The starting design is a 119-residue nanobody that sits against a DUF3846 domain-containing protein from Bacteroidota, mainly through its CDR3 loop.

Target: MTELLKIDPYLEKVYPVDIDGSLVDVCRQIGARRLTIAGQQSIGIDDCSDAAYCDDEALYTEPLPPAFRLRTTGHIIYGCSLWHRVTQEGRLQAPAWTQSDLTTQVEFLGFIPLASAQANRSMLDDESFPLEEPEED

Starting design: EVQLVESGGGLVQPGGSLTLSCAASGFTGSPPAMAWYRQAPGKKRELVAGIRSDGRTGYMDSVKGRFTISRDNAKNSVYLQMNSLRAEDTAVYYCAATQRIEGVWLRYWGQGTLVTVSS

In silico complex, binder last:
Amino acid sequence: MTELLKIDPYLEKVYPVDIDGSLVDVCRQIGARRLTIAGQQSIGIDDCSDAAYCDDEALYTEPLPPAFRLRTTGHIIYGCSLWHRVTQEGRLQAPAWTQSDLTTQVEFLGFIPLASAQANRSMLDDESFPLEEPEED
Amino acid sequence: EVQLVESGGGLVQPGGSLTLSCAASGFTGSPPAMAWYRQAPGKKRELVAGIRSDGRTGYMDSVKGRFTISRDNAKNSVYLQMNSLRAEDTAVYYCAATQRIEGVWLRYWGQGTLVTVSS
């Protein structure tokens, strides 16, 4: 089990959650089918960085989920996210930031219309050029 | 850790050319699918060009014939050659990579490089 920090804009809280170490469990925890990484932040120690796993399809959700802003990057993110340590092996690892650290860097925005994040909708729906490895079931 | 670092942006006159580079590191296994996106001020981010791990490429209609995406697997790099640039090509260009890990699709982003096309 790996402890990650959940940013929950429905509850407007940041809190720890236990993940079984798989990306599938990350998806389950935030209700996502596909993941993207946002808000990558160098921690300034040991060349480490933290980032959020986010729902890559959040902008297609009806109704649109509530949003938050990461103050460090200015990124607006819709829906729940899991804050984690970036690793080379893809292994899930607890973030360097504490719950208190992350809480100071999250601004909950409530339910807002699409703004700068609207640009990301077209990337999820690239009918003209599907990226490598379309669905394999 | 996965990192994507774009470079090569700058100011260029209409009709000019520019080559963008994206250095990718931290990927394990097969090379990921790579793409270039762009976002102009006040507009949504749009897919410009993509290249699959097998080398197949694709482009948005407005850049076909002007832009060429390529990759160098030995250097873990992807490039966007932009020719016959127009004012509407002005944007921040982002490198993205997509890989399936443990049954989950995961997309990574670079920080972007600015391209300005103006007289």

All structures and outcomes here are computed, and no affinity has been measured. Numbering runs sequentially along each chain, and residues belong to the binder unless marked as the target's.

CDR3 lies along a target strand, where Trp105 and Arg107 form backbone hydrogen bonds with target Leu35. Val104 rests on a hydrophobic patch of target Leu23, Val24, Cys27 and Leu35, while framework Tyr37 and Leu47 reach target Asp126. Each mutant is compared with the parent, the best design so far.

## Mutant 1

In A33R+I51Y+W105N+Y108V, the original Ala33 contacts target Leu131, Ile51 grazes target Phe129, Trp105 covers target Arg34, Glu132 and Glu133, and Tyr108 meets target Ile37. Predicted affinity is essentially unchanged, and the parent stays. Asn105 keeps the backbone bond, while Val108 makes only light contact. In the shifted pose, Glu1 gains hydrogen bonds to target Tyr53 and His84, perhaps offsetting lost packing.

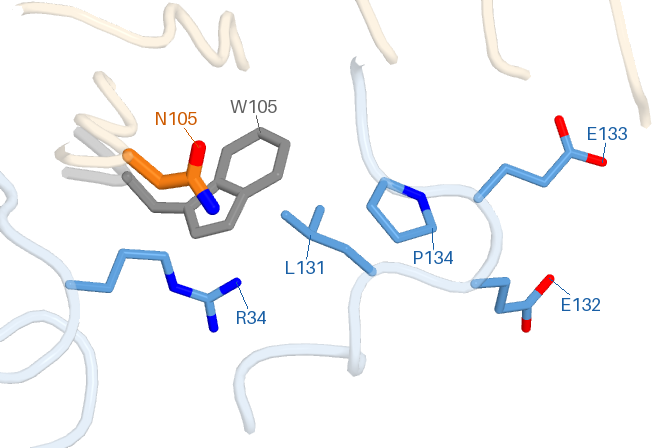
W105N near target Arg34 and Glu132, with the old side chain gray, the new one orange and target residues blue. Dashes in these pictures mark polar contacts in a single prediction; a bond that most other predictions lack is treated as absent in the text.

## Mutant 2

E102D+W105E shortens Glu102, which skims target Ser22, Leu23 and Val24, and replaces the tryptophan lying against target Arg34. This mutant is expected to be a stronger binder and becomes the parent. The pose shifts, and Glu105 forms a salt bridge with target Arg34 while keeping its backbone bond. That charge pairing is the likeliest cause, although neither edit is tested alone.

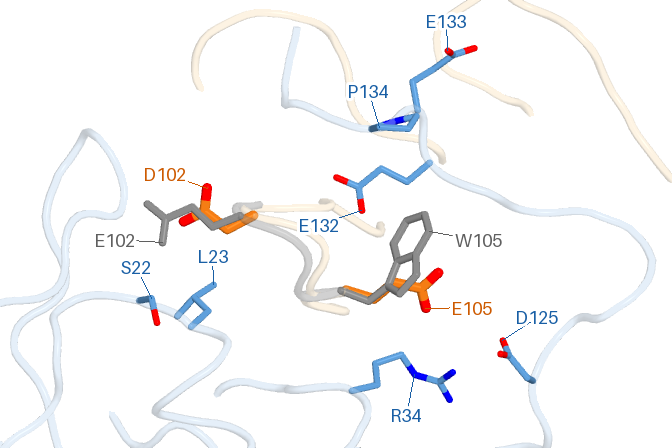
W105E+E102D with target Ser22, Leu23 and Arg34.

## Mutant 3

G29F+P32Y+S53T+Q99R changes residues with no consistent target contact. Predicted affinity rises sharply, and all four edits are carried forward. Of the new residues, only Arg99 reaches the target, brushing its Glu89. The binder repositions, however: Thr28 gains a backbone bond with target Gln88, and Val2 engages target Ile37 and Gln40. The benefit may therefore be indirect, and it cannot be assigned to one edit.

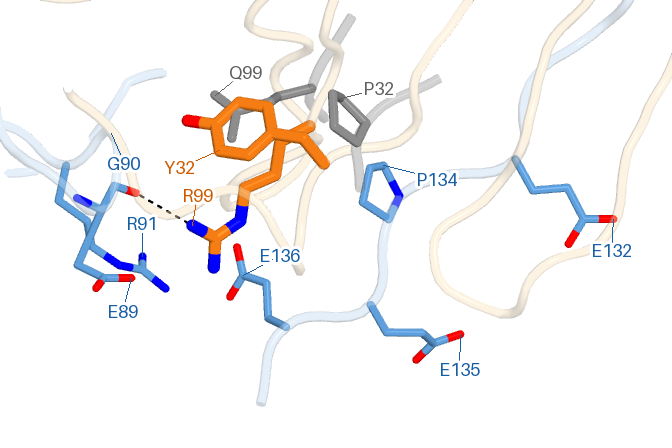
Q99R+P32Y with target Glu89, Arg91 and Glu135.

## Mutant 4

P31N+I101H alters Pro31, which lies off the interface, and Ile101, which leans on target Leu23. The mutant comes out far behind in the prediction. His101 still meets that leucine and Asn31 stays clear, so the contacts explain little. A polar ring may suit the hydrophobic patch poorly, or proline may help shape CDR1.

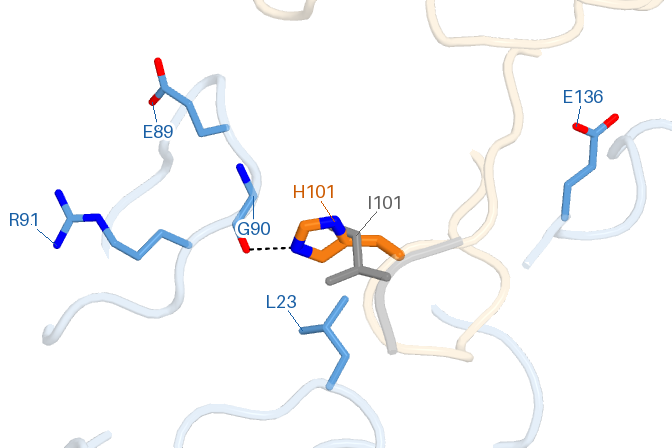
I101H with target Leu23 and Glu89.

## Mutant 5

R99G+E105R replaces the arginine near target Glu89 and the glutamate paired with target Arg34. Predicted affinity falls steeply. Arg105 keeps the backbone bond but puts a positive charge beside target Arg34, and the shifted pose loses Thr28's backbone pairing. Repulsion probably contributes, as may the loss of Arg99.

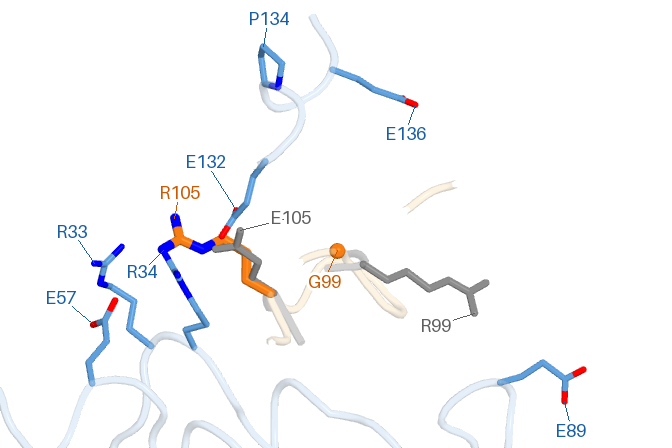
E105R+R99G with target Arg34 and Glu89.

## Mutant 6

A35Q+T53K+D102Y+E105D edits Ala35 on target Leu131, non-contacting Thr53, Asp102 near target Val24, and the salt-bridging Glu105. A much weaker binder is expected. Lys53 reaches target Glu135, but Gln35 loses contact, and Asp105 touches target Arg34 without a salt bridge. Aspartate may be too short to pair there, despite its matching charge.

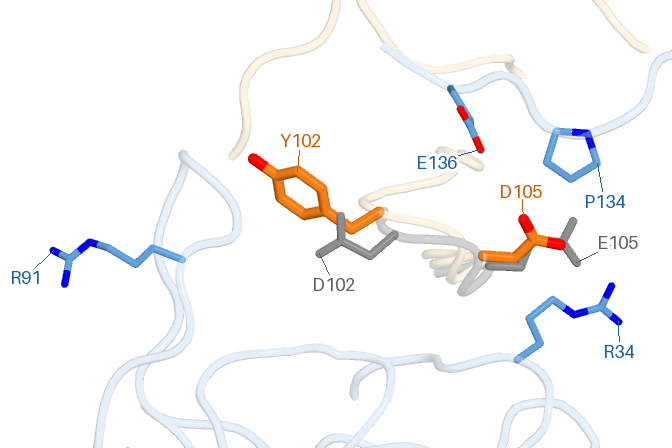
E105D+D102Y with target Arg34 and Pro134.

## Mutant 7

A35D+G58H+R100Q+R107P changes Ala35 again, two residues skirting target Phe129 and Glu133, and Arg107, which hydrogen-bonds to target Leu35 and Thr36. Predicted affinity drops greatly, and no reliable pose emerges. Proline lacks the backbone NH used in strand pairing, a plausible cause among several.

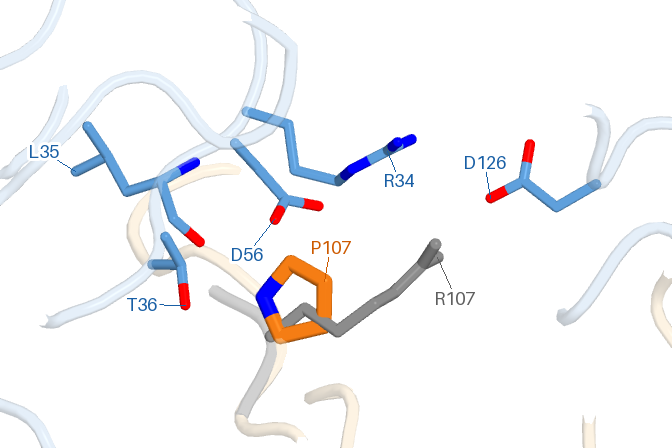
R107P laid onto the parent's pose, with target Arg34, Leu35 and Thr36.

## Mutant 8

R52K+R107G replaces Arg52, which grazes target Glu132, and the strand-paired Arg107. The prediction puts this mutant far behind, with its placement uncertain. Since the lysine edit is conservative, glycine is the likelier cause: it removes the side chain and could loosen the paired backbone.

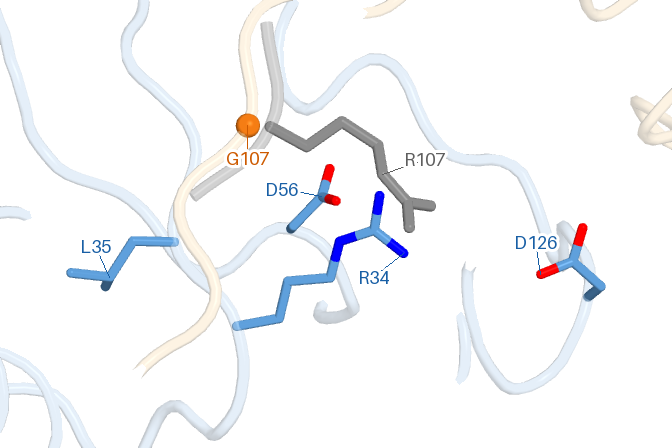
R107G with target Arg34, Leu35 and Asp56.

## Mutant 9

V104W+L106M changes Val104 on the hydrophobic patch and Leu106 against target Leu35. The mutant is expected to bind far more weakly and has no dependable pose. Tryptophan may be too bulky for valine's place, though methionine could also contribute.

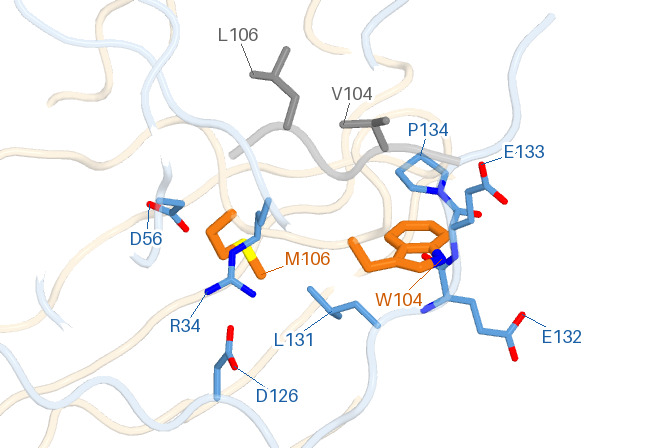
V104W+L106M laid onto the parent's pose, with target Arg34, Asp56 and Leu131.

## Mutant 10

T57M+R99L+I101H+R107Q alters non-contacting Thr57 and the residues beside target Glu89, Leu23 and Leu35, respectively. Predicted affinity falls a long way, leaving the contacts unresolved. Glutamine can still make backbone bonds, so the arginine side chain may matter, but I101H also appears in mutant 4.

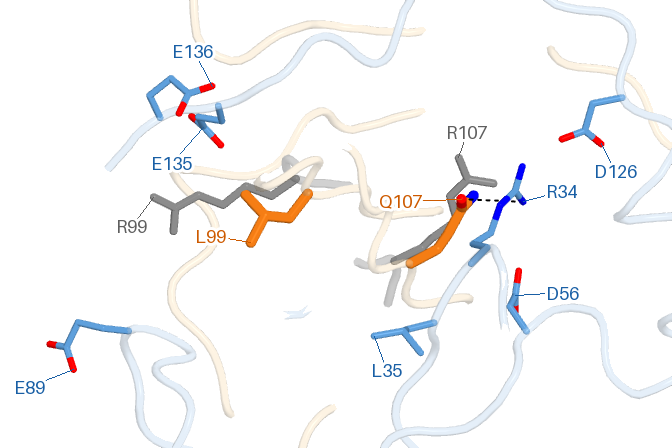
R107Q+R99L with target Leu35, Asp56 and Glu89.

## Mutant 11

P31K+V104I swaps Pro31, away from the target, and Val104 on the hydrophobic patch. The mutant comes out about level in the prediction, so the parent is retained. Ile104 covers the same patch and Lys31 stays clear. The site apparently accepts an extra carbon on a β-branched side chain, and the tolerated loss of proline points toward His101 as the problem in mutant 4.

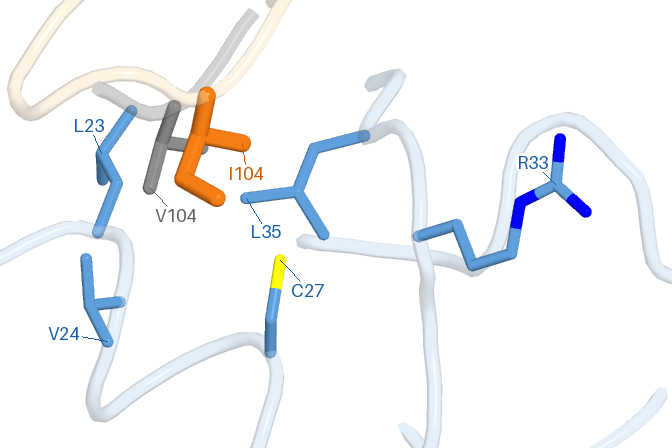
V104I with target Leu23, Val24, Cys27 and Leu35.

## Mutant 12

Y32K+Y108A replaces Tyr32, which has no lasting contact, and Tyr108, which rests on target Ile37. Predicted affinity falls heavily. Ala108 only brushes target Thr36, and the shifted pose loses Glu105's salt bridge and Thr28's backbone pairing. Valine is tolerated at 108 in mutant 1, so alanine may be too small, or Tyr32 may support the pose indirectly.

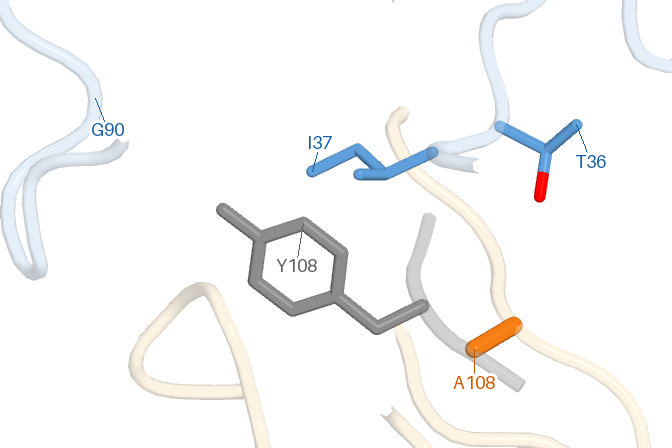
Y108A with target Thr36 and Ile37.

## Mutant 13

R99G+D102A+G103L+V104L changes light contacts with target Glu89 and Val24, non-contacting Gly103, and Val104 on the patch. It finishes far behind in the prediction, without a trustworthy pose. Removing Gly103 could strain the loop, and leucine may fit the patch less well than β-branched residues.

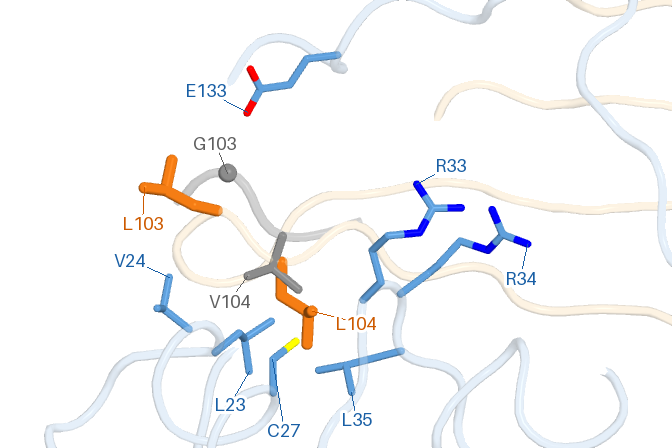
V104L+G103L laid onto the parent's pose, with target Leu23, Val24 and Cys27.

## Mutant 14

R99H+R107E replaces the arginines beside target Glu89 and Arg34. This is expected to be a much weaker binder, and its position is unresolved. Glutamate might seem suited to target Arg34, but it could repel target Asp56, Arg107's salt-bridge partner in the starting design. His99's share is unknown.

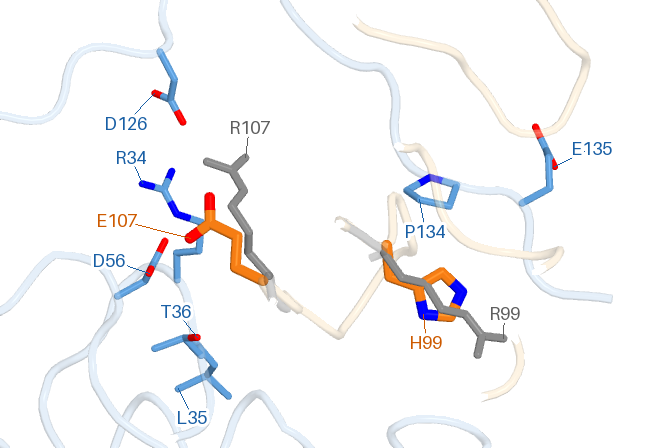
R107E+R99H laid onto the parent's pose, with target Arg34, Asp56 and Asp126.

## Mutant 15

F27Y+T28S+R52L+G103P edits Phe27 and Thr28, which respectively graze and hydrogen-bond to target Gln88, along with Arg52 near target Glu132 and non-contacting Gly103. Predicted affinity falls sharply. Proline may distort CDR3, but without a credible pose the cause stays open.

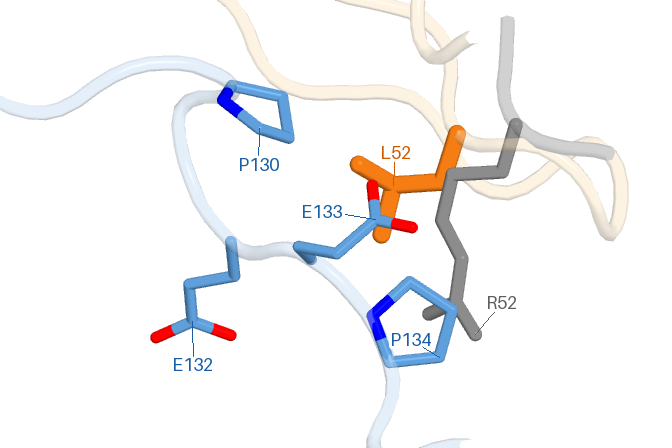
R52L with target Pro130, Glu132 and Glu133.

## Mutant 16

G50L+G58Y+R100S+G103D changes CDR2 glycines near target Phe129, Arg100 near target Glu133, and Gly103 again. The mutant comes out behind in the prediction. Leu50 now settles on target Leu131, Tyr58 meets target Phe129, and Arg107 pairs with target Asp56. These gains do not explain the decline, which might reflect lost glycine flexibility.

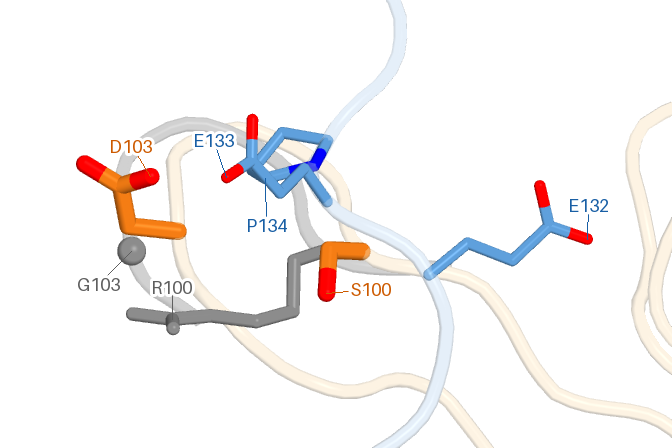
R100S+G103D with target Glu132, Glu133 and Pro134.

## Mutant 17

Y59P+R99G+R107L+Y108K alters light contacts with target Phe129 and Glu89, the strand-paired Arg107, and Tyr108 on target Ile37. Far weaker binding is predicted, with no well-defined pose. Lysine probably suits the isoleucine poorly, though losing Arg107 or introducing proline could matter as much.

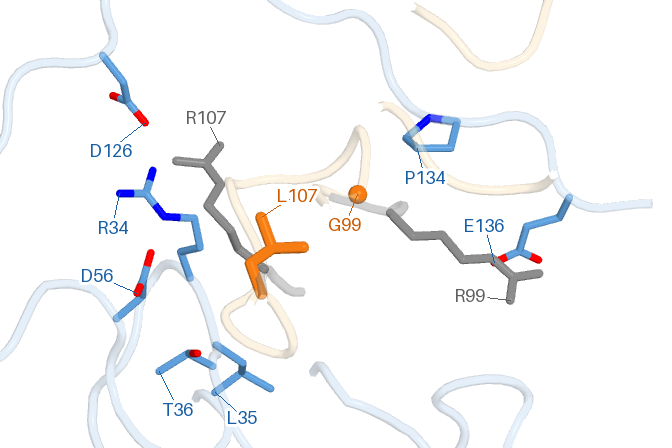
R107L+R99G laid onto the parent's pose, with target Arg34, Leu35 and Asp56.

## Mutant 18

F27Q+Y59P+I101H+V104Y replaces aromatics skimming target Gln88 and Phe129, plus Ile101 and Val104, both on target Leu23. Predicted affinity falls far below the parent's, and the binder cannot be placed reliably. Larger, more polar rings may crowd the hydrophobic patch, although no edit is isolated.

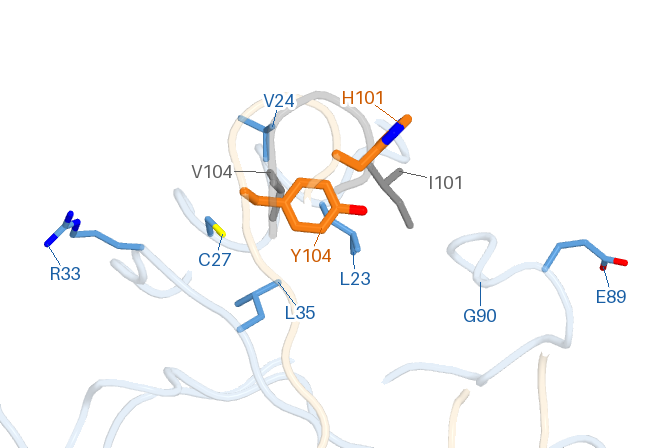
V104Y+I101H with target Leu23, Val24, Cys27 and Leu35.

## The resulting design

Mutant 3 is the best overall, carrying G29F+P32Y+S53T+Q99R+E102D+W105E. It is expected to be a much stronger binder than the starting design, with moderate confidence in the modelled interface.

Final design: EVQLVESGGGLVQPGGSLTLSCAASGFTFSPYAMAWYRQAPGKKRELVAGIRTDGRTGYMDSVKGRFTISRDNAKNSVYLQMNSLRAEDTAVYYCAATRRIDGVELRYWGQGTLVTVSS

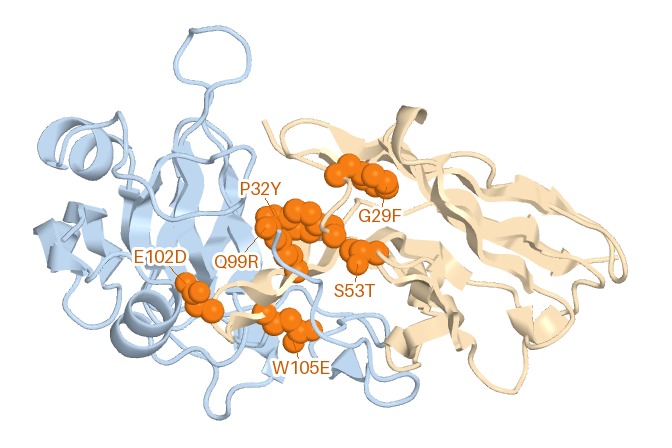
The final complex, with the target pale blue, the binder pale orange and side chains that differ from the start as orange spheres.

The predictions favor a CDR3 that pairs its backbone with target Leu35 through positions 105 and 107. They prefer glutamate at 105, long enough to bridge to target Arg34, and arginine at 107. Around these they favor hydrophobic side chains: isoleucine at 101, valine or isoleucine at 104, leucine at 106, and tyrosine at 108 against target Ile37. Thr28's backbone bond to target Gln88 appears to add a further anchor.

Because edits always come in groups, these preferences are inferred. The predictions argue against replacing Arg107 or Gly103, shortening Glu105 to aspartate or reversing its charge, and placing histidine at 101 or large rings at 104.